Engineer: The target is a pseudouridine synthase RsuA/RluA-like domain-containing protein from unclassified Candidatus Omnitrophota, possibly just one domain. The site lies mostly on beta strands, and the binder is a nanobody, with both chains numbered sequentially.

Target: MDKAAGLLTIATPKKEKYTLSSLLNAYPAHRLDREASGLILFARTKKLRQILMEEFRCRRVKKRYIAFVQGALDQKNGTIARDVKDNPYEPAKPAVTKYRVIEARNGFSVLEVVPVSGRTNQIRIHFSQLGHPLVGERRFAFARDFKIKFRRVALHAADLGFMHPLTGKTISFHSELPADMQEFLKNHS

Starting nanobody: QVQLVESGGGLVQPGGSLRLSCVDSRSIISLYDSNWYRQAPGKERELVAALITDVIIKYADSVKGRFTISRDNAKNTVYLQMRDLKPEDTAVYYCNLYDLETESDTPWGQGTQVTVSS

Computed backbone of the complex, before any changes:
């Protein structure tokens, strides 16, 4: 696997037991929600990991997600700007999530989502606050209130990009929609 | 300023094929929605195809089954493979990228002319 500047990427479905990074002893530079699928960026050295963690902390990493949410949204494009808690022992902090409705289906919508900030569980919390929780959401919404079901949250980290802080080169990674979300779309067309 | 460059157009017989290309080496094309539009003389520009992911793709009804949008992230290029071309496909074809974070489209380029005639 040839990776620029000591970087590795892994598309992690929730249920996969091992990844290429585990075999190579690499360091994760950020976190992905347990139930979400998609890109996790790893660095081969601790020093590079710290550099990448700073890029994430300073919001210099552009991220794009694909999500399925319950129901039909009022607006095709929207911004959710509401505070979220990173943990129960700290006050809620500002968070911004932008979305666009790609497709409205019967009972759910397919969205492109950009988290402008990077708070823990931000996308899940924001869509629950909006009244349109993610399909499969069980932590921030009552699953029994919604007819459309999925075995996890229907959330996929599809794209990640940034400018390398030392070289100035643009680096990007892409993860295709995973098989379970693809099959869901086929079964609910 | 980002400006995409379209190419691959030309004169083709009905039933023929063309592959259009759109490139910008300065963009991270995978971070955006990739779109092809077309504009026939005297008509408004219309969306032909939109690619959000390799499996979430939209086509205008008039081109479904005949046109395929794709992209090559390594080459920073968006393609439109056109098959079974018809005279009504005659138009200038344009590509752009849509950025949800800024809620903006890239500026229109010059486009590439496709002419379908016997």
């Amino acid at each position: 696997m040839d990776k620029a500047a000591g970087l590795l990427t892994i598309a992690t479905p929730k249920k996969e037991k091992y990844t290429l990074s585990s075999l190579l002893n690499a360091y994760p530079a950020h976190r992905l929600d347990r139930e979400a699928s998609g890109l996790i960026l790893f660095a081969r050295t601790k020093k590079l990991r710290q550099i990448l963690m700073e890029e994430f902390r300073c919001r210099r990493v552009k991220k794009r997600y694909i999500a399925f949410v319950q129901g039909a949204l009022d607006q095709k494009n929207g911004t959710i700007a509401r505070d979220v808690k990173d943990n129960p022992y700290e006050p809620a902090k500002p968070a911004v999530t932008k979305y666009r409705v790609i497709e409205a289906r019967n009972g759910f919508s397919v969205l492109e989502v950009v988290p402008v900030s990077g708070r823990t569980n931000q996308i899940r919390i924001h869509f629950s606050q909006l009244g349109h929780p993610l399909v499969g959401e069980r932590r921030f919404a009552f699953a029994r209130d919604f007819k459309i079901k999925f075995r996890r949250v229907a959330l996929h980290a599809a794209d990640l990009g940034f400018m390398h802080p030392l070289t100035g080169k643009t680096i990007s990674f892409h993860s295709e929609l995973p098989a379970d979300m693809q099959e869901f779309l086929k079964n609910h067309s | 300023q980002v400006q995409l460059v379209e190419s691959g157009g030309g004169l083709v017989q009905p039933g023929g094929s063309l592959r259009l290309s759109c490139v910008d080496s300065r963009s991270i094309i995978s971070l955006y929605d990739s779109n092809w539009y077309r504009q026939a003389p005297g008509k408004e520009r219309e969306l032909v195809a939109a690619l959000i992911t390799d499996v979430i793709i939209k086509y205008a009804d008039s081109v479904k089954g005949r046109f395929t949008i794709s992209r090559d992230n390594a080459k920073n290029t968006v393609y439109l493979q056109m098959r079974d071309l018809k005279p009504e496909d005659t138009a200038v074809y344009y590509c752009n990228l849509y950025d949800l974070e800024t809620e903006s489209d890239t500026p229109w380029g010059q486009g590439t002319q496709v002419t379908v005639s016997s």

Analyst: Every structure and binding effect discussed here is computed, not measured.

Engineer: What does Tyr32→Glu + Asp33→Glu + Glu101→Gln do to the binder? In CDR1, Tyr32's backbone hydrogen-bonds to target Arg64, and Asp33 forms salt bridges with target Arg64 and Arg100. CDR3's Glu101 pairs with target Lys62.

Analyst: The modelled interface deteriorates, and no reliable pose emerges. Disturbed salt bridges may be responsible, but the changes cannot be separated.

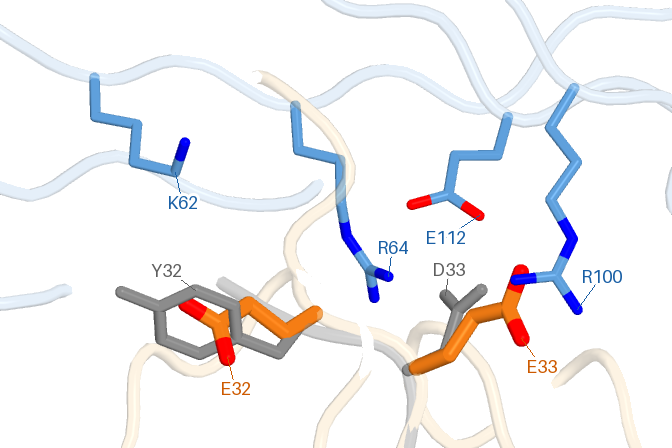
Asp33→Glu and Tyr32→Glu overlaid on the earlier pose near target Arg64 and Arg100, with old side chains gray, new ones orange and target residues blue. These views use one predicted model apiece and draw its polar contacts as dashes; the text counts only contacts that most of the models share.

Engineer: And Thr53→Ser in CDR2, where threonine rests against target Ile66?

Analyst: Predicted binding is about the same, so threonine stays. Serine also reaches Ile66, suggesting the methyl group matters little.

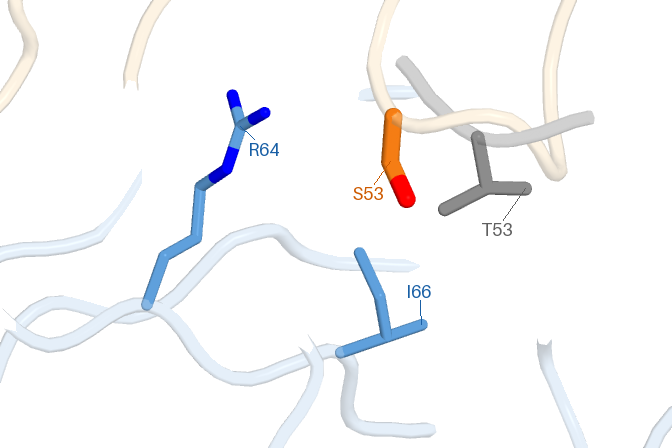
Thr53→Ser beside target Arg64 and Ile66.

Engineer: What about Ser30→Arg? This CDR1 serine only grazes target Arg64, Asp159 and Ser172 through His174.

Analyst: The mutant is predicted to bind more weakly. Its placement is uncertain; arginine may be too bulky, or repelled by target Arg64.

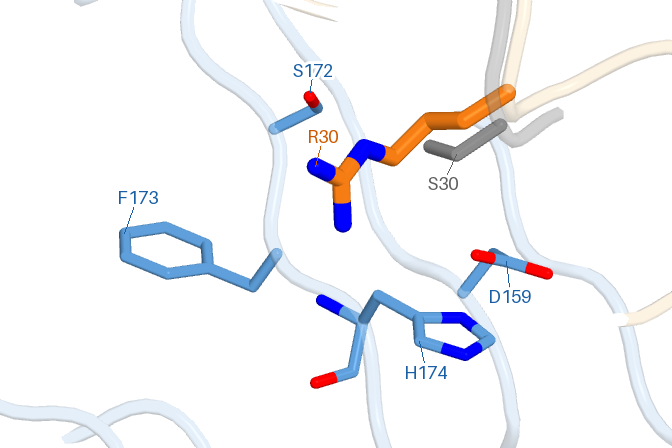
Ser30→Arg near target Asp159, Ser172 and His174.

Engineer: Leu31→Phe + Val55→Gly? CDR1's Leu31 lies against target Lys62 and Asp159 through Gly161, and CDR2's Val55 against target Leu177 and Gln182.

Analyst: The modelled interface deteriorates, with no dependable pose. Phenylalanine may fit poorly, while glycine gives up a side chain's packing.

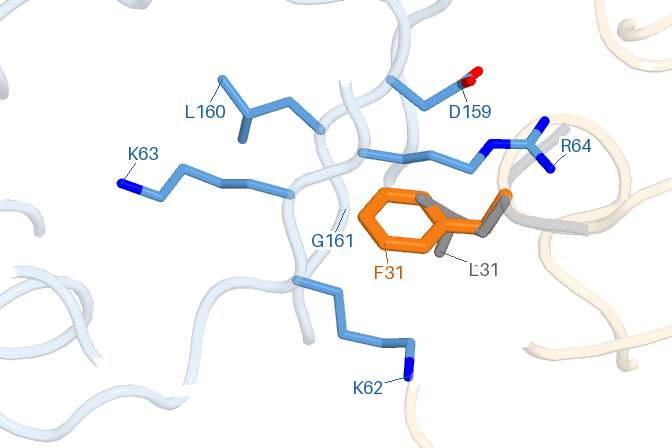
Leu31→Phe near target Lys62 and Asp159 through Gly161.

Engineer: Take Thr53→Tyr + Ile56→Glu + Tyr98→Leu. Thr53 touches target Ile66, and Ile56 touches target Ile102, Leu177 and Leu185. CDR3's Tyr98 hydrogen-bonds to target Asn77.

Analyst: This mutant is predicted to bind far more weakly and cannot be placed confidently. Putting a charge among hydrophobic residues is one plausible cause.

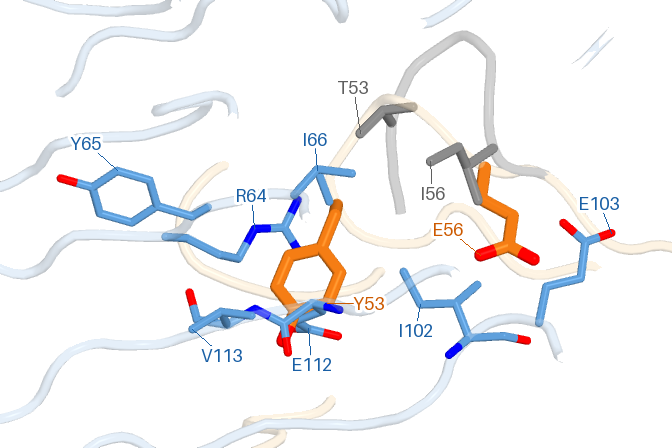
Thr53→Tyr and Ile56→Glu overlaid on the earlier pose near target Ile66 and Ile102.

Engineer: How about Ser27→Gly + Ser30→Asn in CDR1? Ser27 has no steady contact, and Ser30 only its glancing ones.

Analyst: The modelled interface improves, making this the running best. Asn30 hydrogen-bonds to target Asp159, Ser172 and the Phe173 backbone, while Gly27 just brushes target Ser172. The amide, both donor and acceptor, probably suits this polar patch, though glycine may contribute.

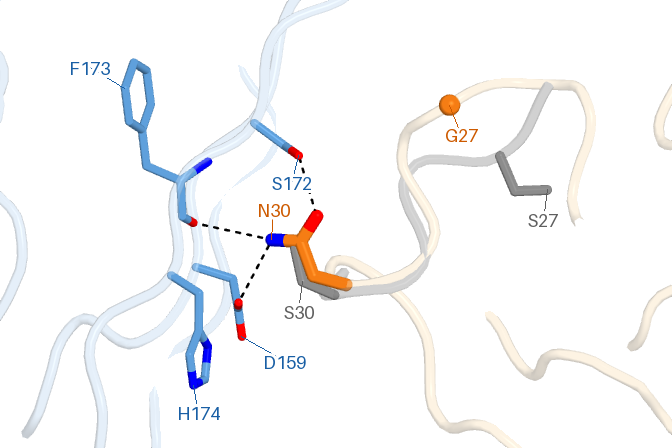
Ser30→Asn and Ser27→Gly near target Asp159, Ser172 and Phe173.

Engineer: Then Asn30→Gln + Tyr32→Ala? Asn30 makes those bonds, and Tyr32 now skims target Lys62 and Arg64.

Analyst: The modelled interface deteriorates sharply, leaving no trustworthy pose. The longer amide may overshoot its partners, or the loop may need tyrosine's support.

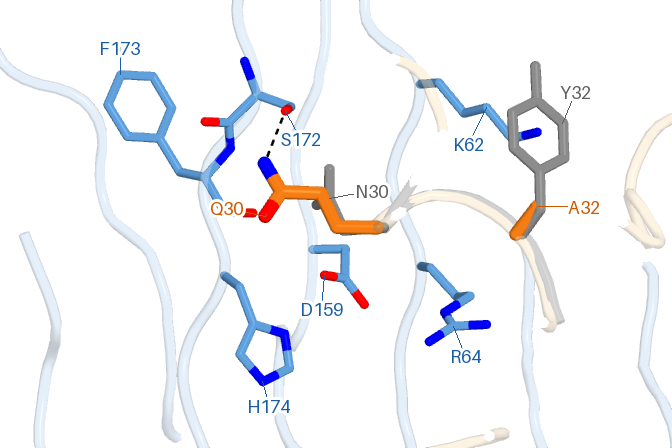
Asn30→Gln and Tyr32→Ala near target Arg64, Asp159 and Ser172.

Engineer: What does Thr53→Ser do on this background, where threonine still meets target Ile66?

Analyst: The modelled interface holds about level, and threonine is retained. Serine again keeps that contact.

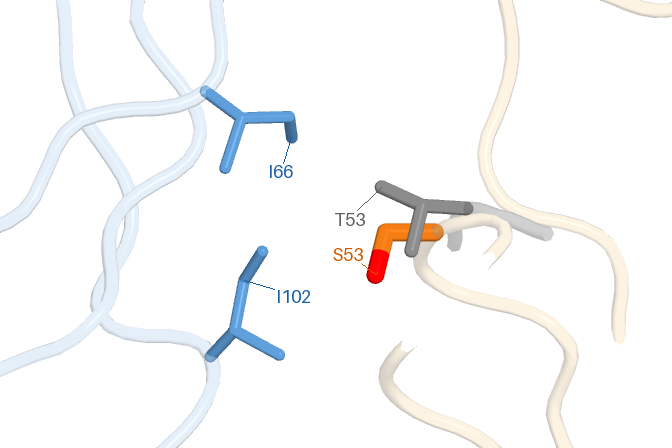
Thr53→Ser with target Ile66 and Ile102.

Engineer: And Asp33→His alone? The aspartate bridges target Arg64 and Arg100, but sits near the like-charged target Glu112.

Analyst: It is predicted to bind much more weakly, without a reliable pose. Pairing with the arginines apparently outweighs any repulsion, and a mostly neutral histidine cannot replace that charge.

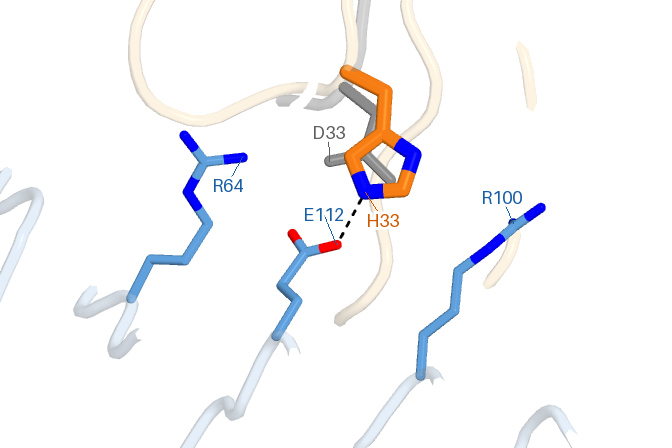
Asp33→His among target Arg64, Arg100 and Glu112.

Engineer: What of Ile28→Gln? This CDR1 isoleucine leans on target Thr170.

Analyst: The mutant is predicted to bind more tightly and becomes the running best. Gln28 hydrogen-bonds to the backbones of target Phe162 and Ile171, and binder Arg26 gains a backbone bond to target Thr170. The amide likely satisfies exposed backbone groups, which isoleucine cannot do.

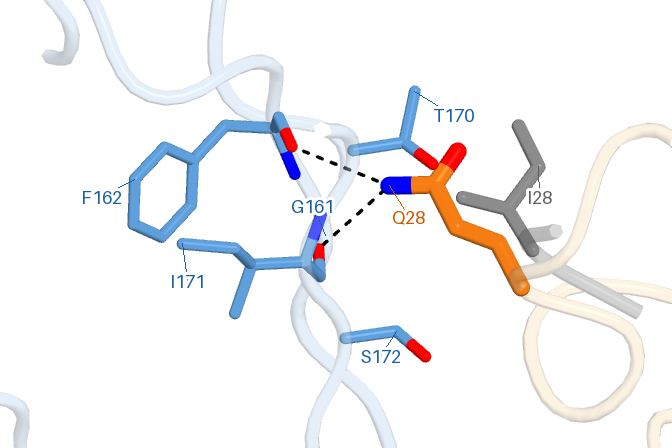
Ile28→Gln beside target Phe162, Thr170 and Ile171.

Engineer: Leu31→Pro + Asp54→Lys? Leu31 covers target Lys62 and Asp159 through Gly161, while CDR2's Asp54 touches the like-charged target Glu176.

Analyst: The modelled interface deteriorates greatly. Lys54 makes a backbone bond to target Glu176, but Pro31 loses target Leu160 and Gly161, and the new bonds from binder Arg26 and Gln28 disappear. Proline may distort CDR1.

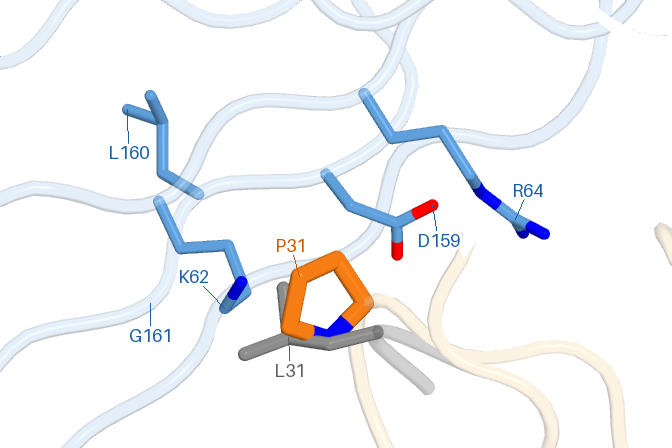
Leu31→Pro near target Lys62 and Asp159 through Gly161.

Engineer: Consider Tyr32→Leu + Thr53→Ser + Leu100→Phe. Tyr32 grazes target Lys62 and Arg64, Thr53 meets target Ile66, and CDR3's Leu100 nestles against target Lys98 through Arg100 and Glu112 through Val114.

Analyst: Predicted binding is far weaker. Leu32 has no stable contact, Ser53 hydrogen-bonds to target Arg64, and Phe100 loses target Val113. Binder Leu31 also loses some packing. Since Thr53→Ser alone is neutral, the other changes are likelier causes.

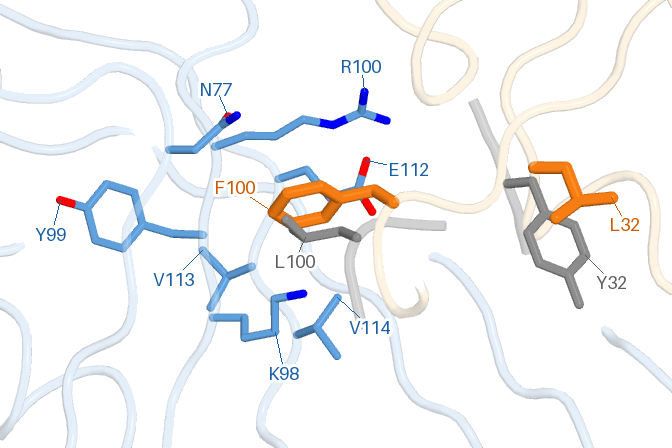
Leu100→Phe and Tyr32→Leu with target Lys98, Arg100 and Val113.

Engineer: Leu31→Phe + Ile52→Val + Asp54→Val? Leu31 occupies its usual patch and Asp54 adjoins target Glu176. CDR2's Ile52 touches target Ile102, its backbone bonding to target Arg64.

Analyst: The modelled interface deteriorates substantially. Val52 keeps those contacts, Val54's backbone bonds to target Glu176, and Phe31 spreads onto target Lys63 and Arg64. Yet binder Arg26 and Gln28 lose bonds to target Thr170 and Phe162, so the ring may displace CDR1.

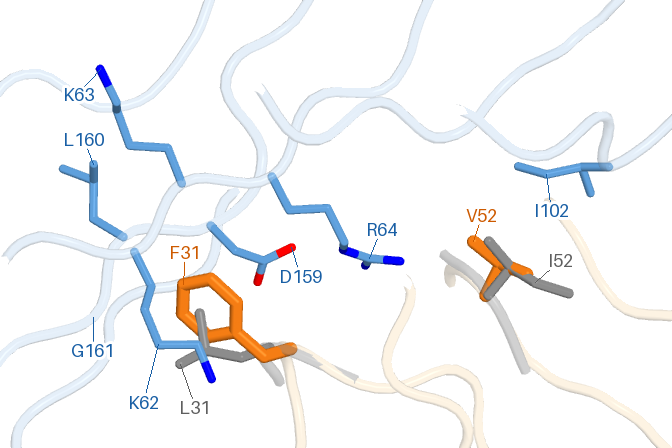
Leu31→Phe and Ile52→Val with target Lys62, Arg64 and Ile102.

Engineer: And Leu31→Trp + Asp54→His + Leu100→Gln? The leucines fill their patches around target Gly161 and Val114, with Asp54 against target Glu176.

Analyst: It is predicted to bind far more weakly, and the pose shifts. Trp31 hydrogen-bonds to target Ser172, His54 touches target His174, and Gln100 trades much of leucine's packing for bonds to target Asn77 and Arg100. Binder Arg26 and Gln28 again lose bonds, which the new contacts seemingly cannot offset.

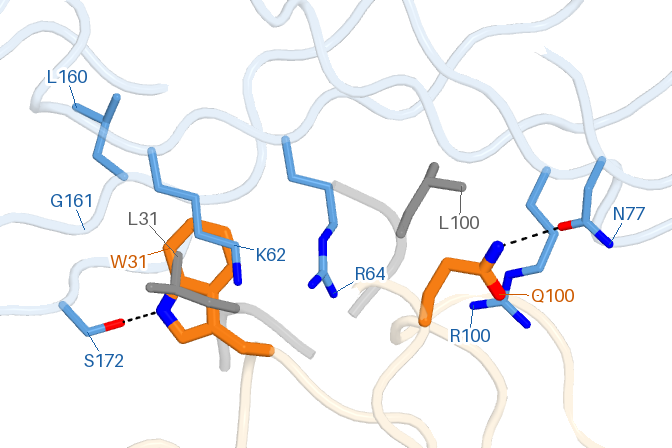
Leu31→Trp and Leu100→Gln with target Asn77, Arg100 and Ser172.

Engineer: What about Val55→Ile + Ile56→Val + Ile57→Leu in CDR2? Val55 contacts target Leu177 and Gln182, Ile56 now contacts target Ile102 and Glu103, and Ile57 has no steady partner.

Analyst: The modelled interface improves, and this is the new running best. Ile55 takes over target Ile102 and Glu103, Leu57 also reaches Ile102, and Val56 loses steady contact, as binder Lys58 does with that isoleucine. Target Arg64 bonds to the backbones of binder Asn30 and Tyr32 instead of Ile52. Hydrophobic repacking may explain the gain, but no change is isolated.

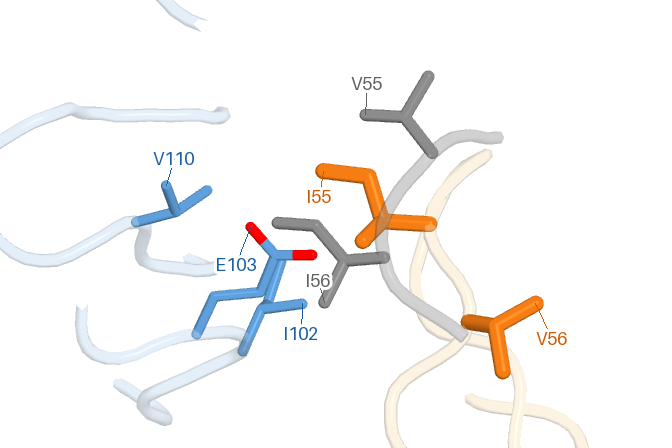
Val55→Ile and Ile56→Val near target Ile102 and Glu103, with the old binder overlaid on the new pose.

Engineer: Asn30→His + Leu31→Val + Glu101→Gln? Asn30 bonds to target Asp159, Ser172 and Phe173, Leu31 now touches target Ser172 as well as its patch, and Glu101 pairs with target Lys62.

Analyst: Weaker binding is predicted. His30 keeps its bonds except to target Asp159, Val31 touches only target Lys62, and Gln101 reduces the salt bridge to a hydrogen bond. Any of these losses could matter.

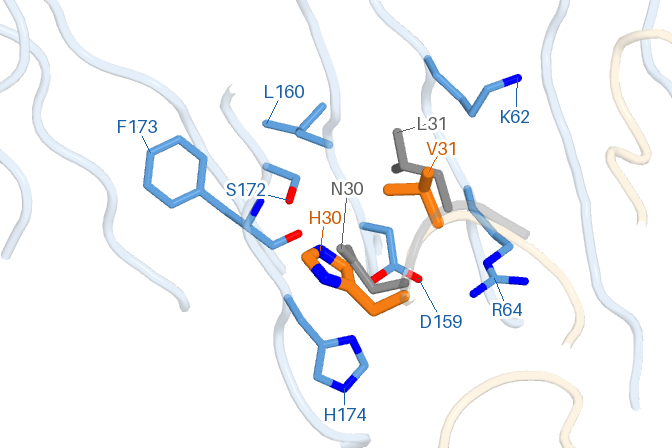
Asn30→His and Leu31→Val near target Lys62, Asp159 and Ser172.

Engineer: And Asn30→Ser + Leu31→Ile, starting from those same contacts?

Analyst: The modelled interface deteriorates severely. Ser30 lacks the bonds to target Asp159 and Phe173, while Ile31 keeps most of the packing but loses target Ser172. Serine's shorter reach is a likely cause, although isoleucine's branching may contribute.

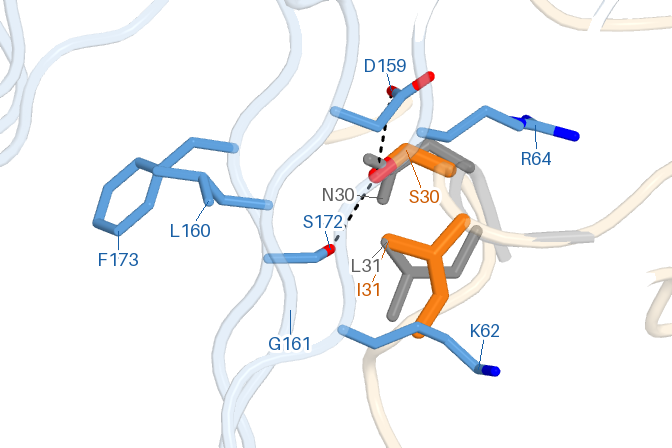
Leu31→Ile and Asn30→Ser near target Asp159, Ser172 and Phe173.

Engineer: Which design is best overall?

Analyst: The one carrying Ser27→Gly + Ile28→Gln + Ser30→Asn + Val55→Ile + Ile56→Val + Ile57→Leu. It has a confidently modelled interface and is predicted to bind far more tightly than the start.

Its sequence: QVQLVESGGGLVQPGGSLRLSCVDSRGQINLYDSNWYRQAPGKERELVAALITDIVLKYADSVKGRFTISRDNAKNTVYLQMRDLKPEDTAVYYCNLYDLETESDTPWGQGTQVTVSS

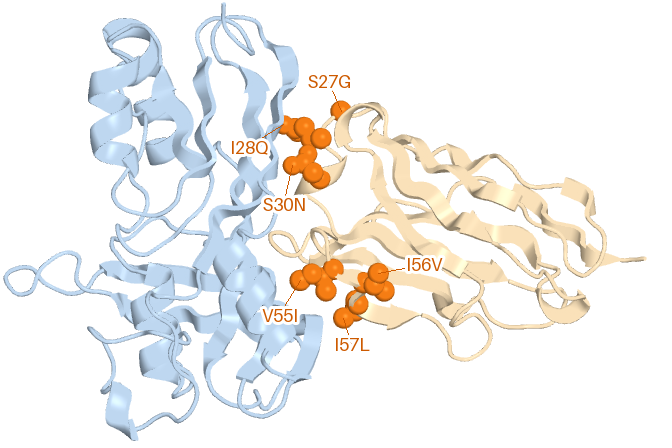
The final complex, target pale blue and binder pale orange, with side chains that differ from the start as orange spheres.

Engineer: So what does this target want from a binder?

Analyst: The predictions favor amides of suitable reach in CDR1: Gln28 for the backbones of target Phe162 and Ile171, and Asn30 for target Asp159, Ser172 and Phe173. They favor binder Asp33 between target Arg64 and Arg100, and aliphatic CDR2 residues at 52, 55 and 57 around target Ile102. In CDR3, the best design keeps Leu100 for packing, with the acidic Asp99 and Glu101 facing target Lys62. Binder position 53 accepts threonine or serine.

They disfavor removing Asp33's charge or putting arginine at binder position 30. Every mutant replacing binder Asn30, Leu31, Tyr32 or Leu100 also fares worse, though always with several changes at once. Above all, they suggest avoiding extra contacts that come at the cost of CDR1's hydrogen bonds.